# Side-chain replacements in a nanobody designed against argininosuccinate lyase

The target is argininosuccinate lyase from Paracoccaceae.

Target sequence, possibly a single domain: MIGRSAFTVVALAAMTLPALADDVTFTLSNMSSADLTEFYASPVGNDNWEENILGGGVLSAGASGEVTINGAQGCDYDLRMVFADGDVVEDSSNICDTATYTIQ

Starting nanobody, numbered sequentially rather than by an antibody scheme: QVQLVESGGGMVQPGGSLRLSCAASGFTFGDYAMSWVRRAPGKGPEWVSSITSSSSIILYADSVKGRFTISRDNAKNTLYLQMNSLKPEDTALYYCAKISTEGGITDFDWGQGTQVTVSS

All structures and effects on binding are computational predictions, not experimental measurements.

## 1. Variant S56D

Binder S56, in CDR2, shares a main-chain hydrogen bond with target N70 and is replaced by aspartate. Predicted binding by the S56D variant surpasses that of the starting design, so it becomes the incumbent, the best design so far and the basis for further replacements.

D56 keeps the bond to target N70 and places its carboxylate near the similarly charged target E51. That proximity would ordinarily be unfavorable, and the contacts do not explain the gain.

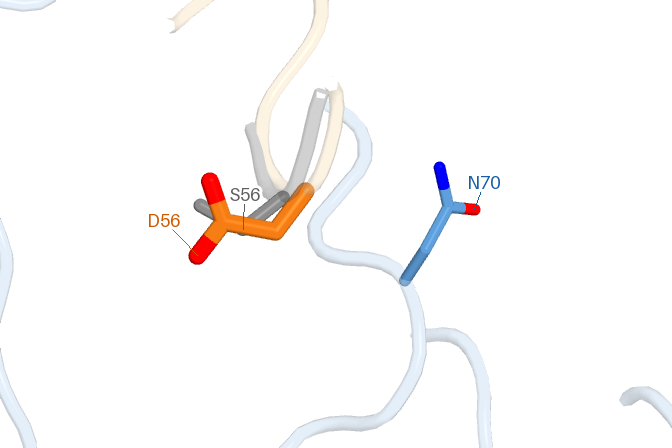
S56D beside target N70, with the old side chain in gray, the new one in orange and the target in blue. These views use one predicted model apiece and draw its polar contacts as dashes; the text counts only contacts that most of the models share.

## 2. Variant I58L

Binder I58 in CDR2, whose backbone pairs with that of target T68, becomes leucine. Against the incumbent, I58L likely ties on predicted binding and is not kept.

L58 makes the same hydrogen bond. Because this contact uses main-chain atoms, an aliphatic side chain of equal size can plausibly support it despite different branching.

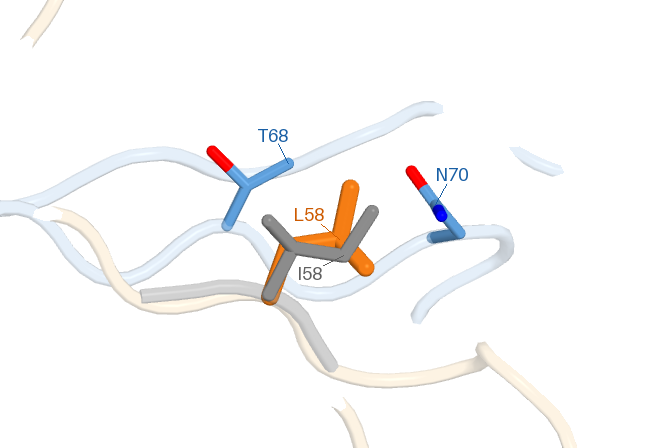
I58L with target T68 and N70.

## 3. Variant T101Y

Binder T101 in CDR3 has no persistent contact with the target and is replaced by tyrosine. Given T101Y, the binder is expected to bind the target worse, and threonine stays.

Y101 lies against target Y40, E50 and E51 and hydrogen-bonds to the backbone of both glutamates. Accommodating the ring may strain the loop or strip water from an acidic patch, at a cost that the added contacts do not repay.

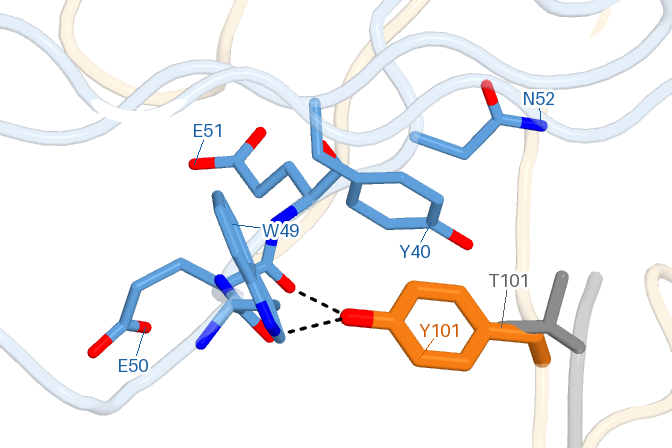
T101Y with target Y40, W49, E50, E51 and N52.

## 4. Variant I99V

Binder I99 in CDR3 rests against target G55 and G56, and valine shortens it by one carbon. As far as modelled binding goes, I99V is beneficial, and the incumbent becomes S56D/I99V.

V99 still covers both glycines, while binder framework residue W47 gains contact with target G65. Glycines present bare backbone, so a shorter nonpolar side chain may let this target loop settle more closely against the nanobody.

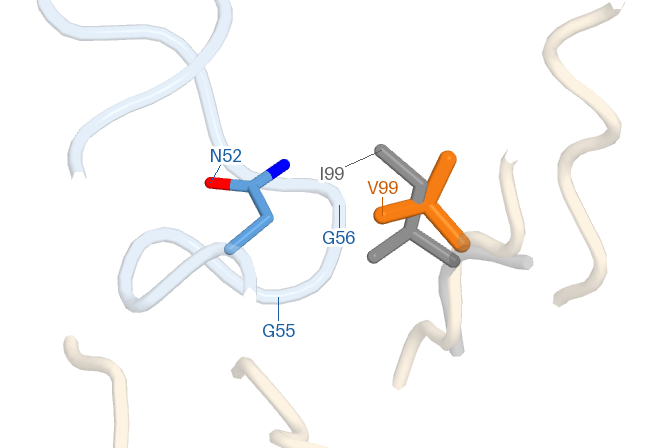
I99V with target N52, G55 and G56.

## 5. Variant L59V

Binder L59 in CDR2 makes hydrophobic contact with target I53 and V67 and is shortened to valine. With L59V, the binder is predicted to bind less strongly, so leucine is retained.

V59 reaches the same partners, but other contacts shift. Binder S35 loses its hydrogen bond to the backbone of target G57, binder W47 parts from target L59 and G65, and binder D56 approaches the acidic target E50. Leucine's longer reach probably helps set the angle at which the proteins meet.

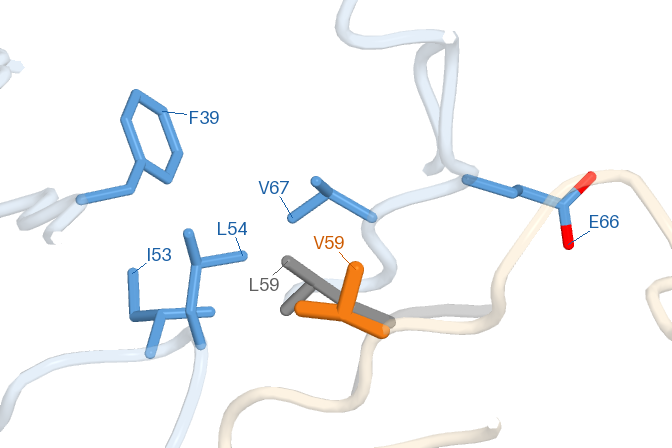
Binder L59V with target F39, I53, L54, E66 and V67.

## 6. Variant I57P

Binder I57 in CDR2, nestled against target I53 and I69, is replaced by proline. Computed binding by the I57P variant trails that of the incumbent by a wide margin, and the replacement is dropped.

The variant cannot be placed reliably on the target, so its contacts are unknown. Proline offers less hydrophobic reach and restricts the backbone, which may also disturb the pairing of neighboring binder D56 and I58 with the target main chain.

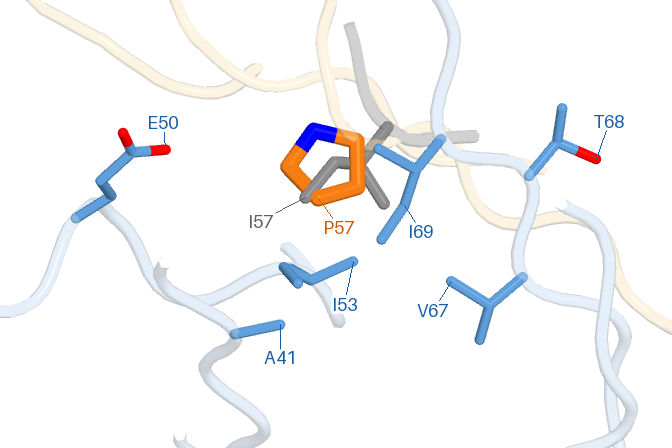
I57P with target A41, E50, I53, V67, T68 and I69.

## 7. Variant S55H

Binder S55 in CDR2 makes a backbone hydrogen bond to target N70 and is exchanged for histidine. Against the incumbent, S55H likely loses on predicted binding and is set aside.

H55 preserves that bond, leaving the loss unexplained by contacts. One possibility is that a small serine suits this part of the loop better than a bulky ring.

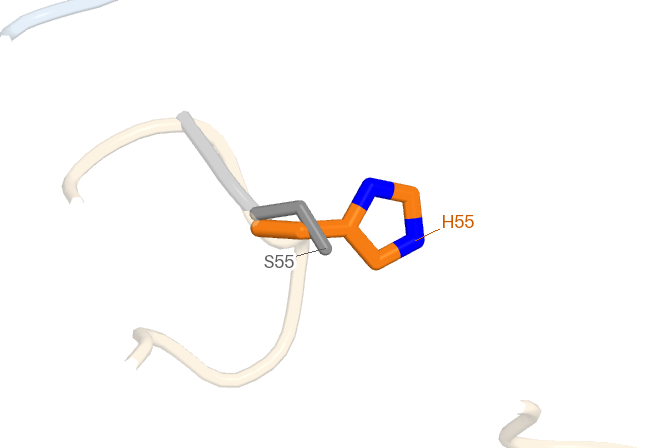
S55H, with no target residue near enough to be drawn.

## 8. Variant A33P

Binder A33 in CDR1 hydrogen-bonds through its backbone to target E51 and touches target I53. If proline takes its place, the binder is expected to bind the target worse, so A33P is not adopted.

P33 leans on target E51 and G55, but the hydrogen bond is gone. Binder T52 also loses contact with target E51, and binder W47 with target G65, although binder S35 gains a bond to the backbone of target L54. Proline has no amide hydrogen to donate, and its ring may crowd a site suited to alanine.

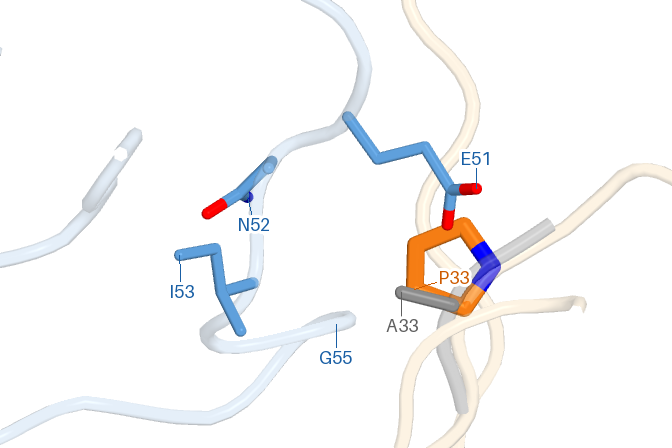
A33P with target E51, N52, I53 and G55.

## 9. Variant I57V

Binder I57, the CDR2 partner of target I53 and I69, is trimmed to valine. With I57V, the binder is predicted to bind far less strongly, and isoleucine remains.

V57 still meets both target isoleucines, but binder S35 loses its bond to target G57 and binder W47 its contact with target G65. Together with the proline result, this suggests that the full isoleucine side chain is needed to fill the hydrophobic site. The same trimming that helps against glycines at binder position 99 is costly here.

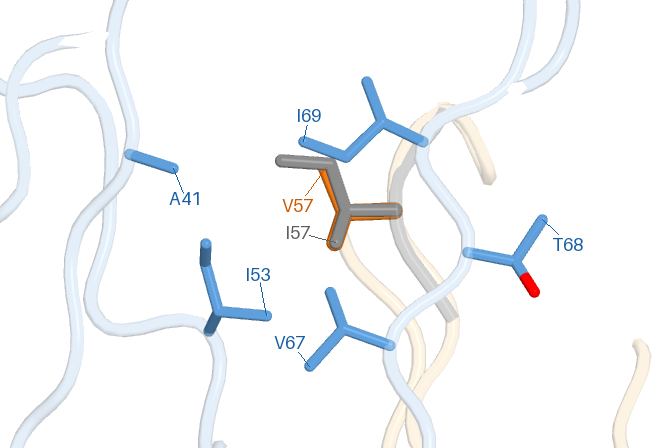
I57V with target A41, I53, V67, T68 and I69.

## 10. Variant I58H

Histidine replaces binder I58, the CDR2 residue paired with the main chain of target T68. For modelled binding, I58H is strongly detrimental, and the incumbent stands.

H58 keeps the pairing, while binder S55 loses its backbone bond to target N70. Since leucine is tolerated here, an aliphatic side chain may support the local shape of CDR2 in a way that a polar ring cannot. The contacts give only a partial account of so large a loss.

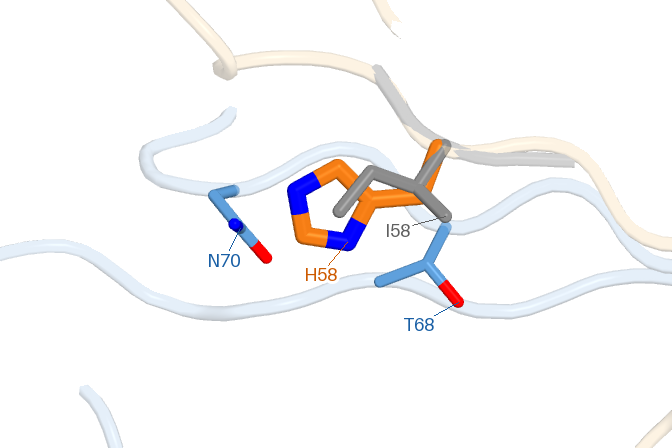
I58H with target T68 and N70.

## 11. Variant A33Q

Binder A33 in CDR1, which bonds to target E51 and touches target I53, is extended to glutamine. Edited in this way, the binder is expected to bind much less strongly, and A33Q is discarded.

Q33 retains the bond to target E51 and adds one to the backbone of target N52, but gives up target I53. Binder W47 leaves target L59 and G65 and bonds to the backbone of target L54, while binder S35 loses its bond to target G57. As with proline, extra bulk appears to displace the surrounding interface.

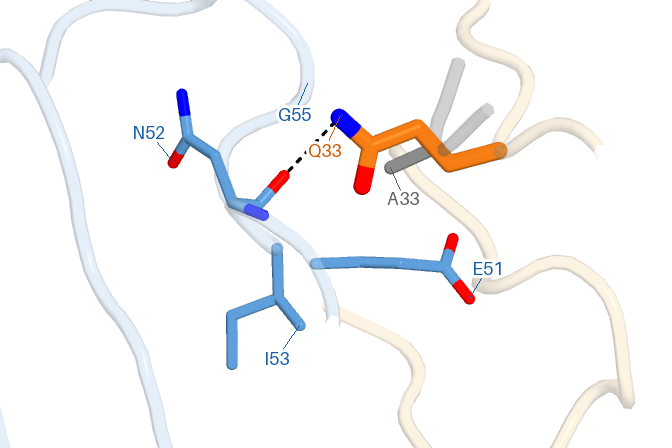
A33Q with target E51, N52, I53 and G55.

## 12. Variant K98R

Binder K98 in CDR3 only grazes target G55 and is replaced by arginine. Predicted binding by the K98R variant trails that of the incumbent, so lysine is kept.

R98 is equally peripheral, yet the bond from binder S35 to target G57 and the contact of binder W47 with target G65 disappear. With the charge unchanged, the larger guanidinium group may act indirectly by shifting the base of CDR3.

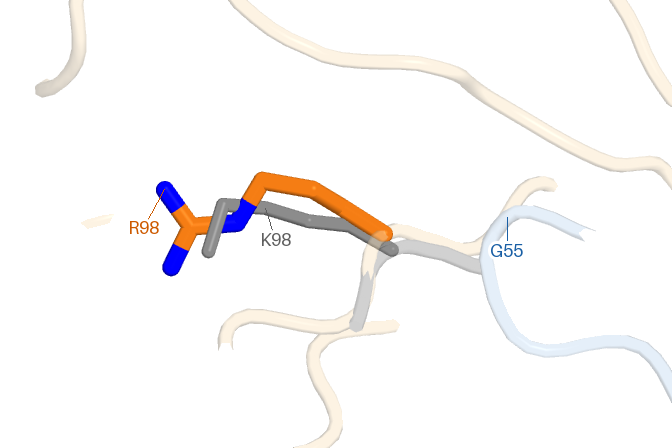
K98R with target G55.

## 13. Variant M34L

Binder M34 in CDR1 has only glancing contact with target G55 and is replaced by leucine. Against the incumbent, M34L likely wins on predicted binding, and it is carried forward with S56D/I99V.

L34 likewise just brushes target G55, so no new contact accounts for the gain. This position usually points into the nanobody core, where the less flexible leucine might steady its target-facing neighbors, binder A33 and S35.

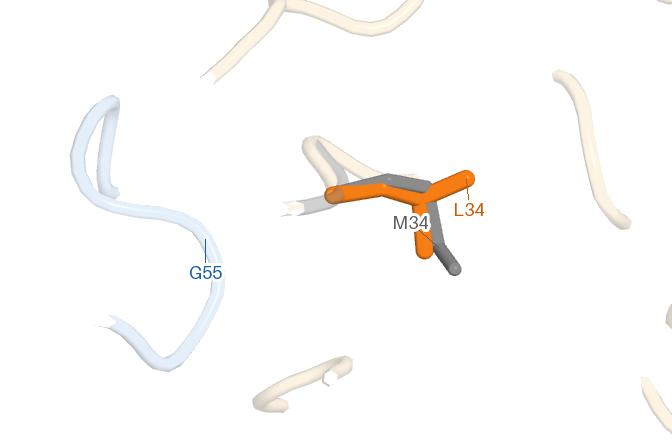
M34L with target G55.

## 14. Variant S50D

Binder S50 in CDR2 sits against target L54 and hydrogen-bonds to its backbone. Given aspartate here, the binder is predicted to bind the target far worse, and S50D is rejected.

D50 still touches target L54 but no longer bonds to it. Binder A33 loses its bond to target E51, and binder S35 trades its main-chain pairing with target G55 and its bond to target G57 for a bond to target G56. A carboxylate cannot donate a hydrogen bond as a hydroxyl does, and enclosing its charge probably disrupts the nearby network.

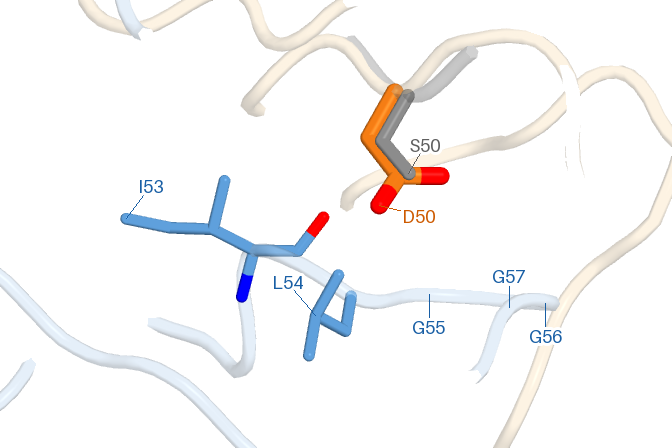
S50D with target I53, L54, G55, G56 and G57.

## 15. Variant D107R

Binder D107 in CDR3 makes no lasting contact with the target, and arginine reverses its charge. As far as computed binding goes, D107R is neutral, and the incumbent is unchanged.

R107 does not engage the target either. Although the target is acidic, a positive charge at this position apparently finds no partner.

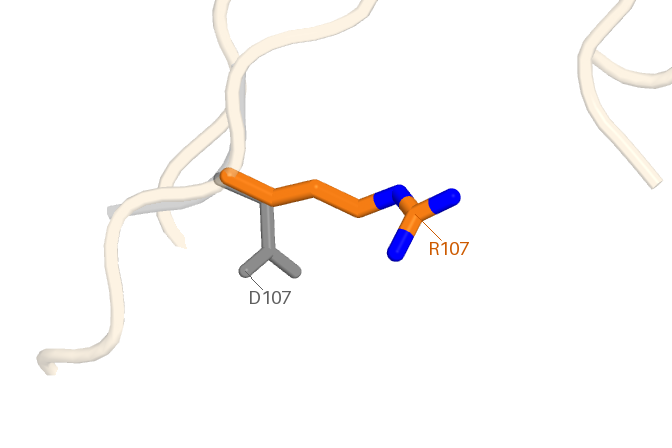
D107R, with no target residue close enough to appear.

## 16. Variant A97V

Binder A97, at the start of CDR3, abuts target G56 and is enlarged to valine. With A97V, the binder is expected to bind about as strongly, so alanine stays.

V97 maintains the contact, while binder S35 loses its main-chain pairing with target G55. The added nonpolar surface may offset that loss.

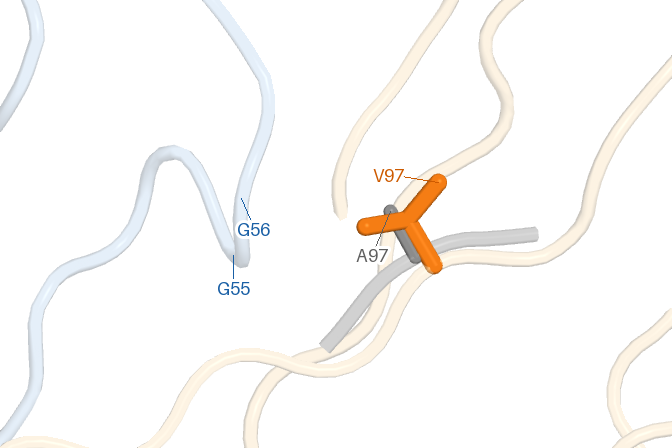
A97V with target G55 and G56.

## 17. Variant D56F

Binder D56 in CDR2, paired with the backbone of target N70 and close to target E51, becomes phenylalanine. Modelled binding by the D56F variant trails that of the incumbent, and aspartate is retained.

F56 keeps the pairing, adds a further backbone bond to target N70 and removes the meeting of like charges. These changes look favorable and do not explain the loss. Aspartate may suit the conformation or hydration of this loop better than either serine or phenylalanine.

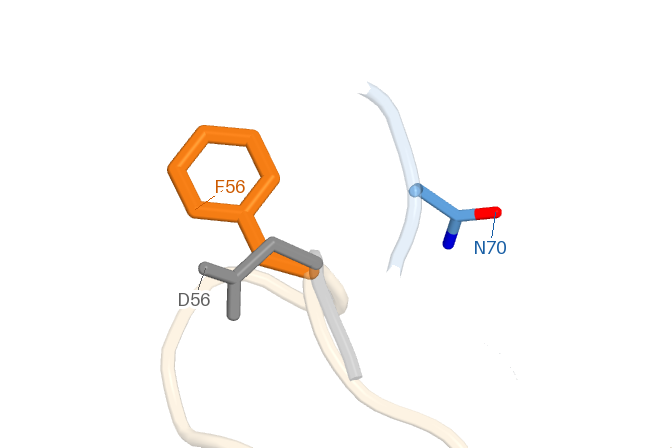
D56F with target N70.

## 18. Variant T52N

Binder T52 in CDR2 contacts target E51 and I53 and is replaced by asparagine. Against the incumbent, T52N likely ties on predicted binding and is not carried forward.

N52 touches the same target residues. Binder S55 loses its bond to target N70, while binder D56 moves away from the negative charge of target E51. These shifts may cancel, or each may matter little.

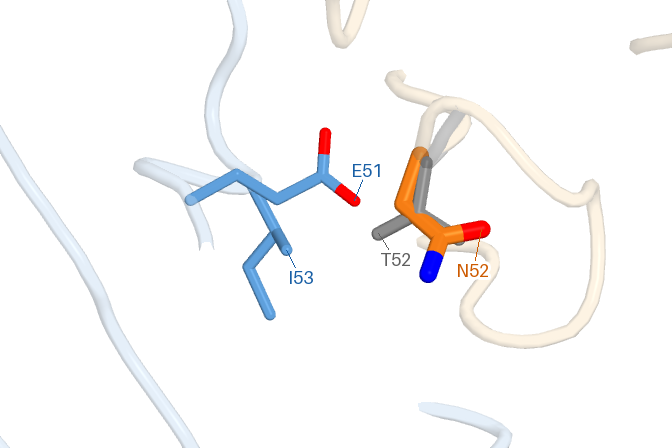
T52N with target E51 and I53.

## The final design and the target's preferences

The best design overall is M34L/S56D/I99V, whose predicted binding is far better than that of the starting nanobody and whose interface is modelled with confidence.

Final sequence: QVQLVESGGGMVQPGGSLRLSCAASGFTFGDYALSWVRRAPGKGPEWVSSITSSSDIILYADSVKGRFTISRDNAKNTLYLQMNSLKPEDTALYYCAKVSTEGGITDFDWGQGTQVTVSS

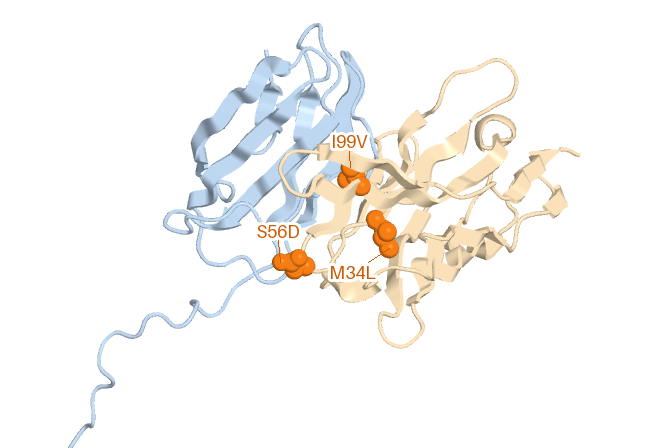
The final complex, with the target in pale blue, the binder in pale orange and the side chains changed by M34L/S56D/I99V as orange spheres.

The predictions favor a binder that pairs its backbone with the target's and supports that pairing with well-fitted hydrophobic side chains. Binder D56, I58, Y60 and D62 bond to the main chain of target N70, T68, E66 and S64, respectively. Between them, binder I57 and L59 cover target I53, V67 and I69, and neither tolerates shortening to valine. Side chains matter even where the contact is through the backbone: among those tried, the binder does best with serine at 55, aspartate at 56 and isoleucine or leucine at 58.

Along the target loop from E51 to L59, the predictions favor compact, uncharged partners beside the large framework residue W47. Binder A33 and S53 hydrogen-bond to target E51, binder S35 and S50 bond to the loop's backbone, and binder A97, V99 and F108 meet its glycines. Valine is preferred to isoleucine at binder position 99, and leucine to methionine at the supporting position 34. Asparagine at 52, valine at 97 and arginine at 107 are tolerated without benefit.

The predictions disfavor proline at binder positions 33 and 57, extra bulk at 33, negative charge at 50, arginine at 98, and the aromatic rings tried at 55, 56, 58 and 101. New contacts alone are a poor guide for this target, since each favored replacement is a modest change that preserves the contacts its position already makes.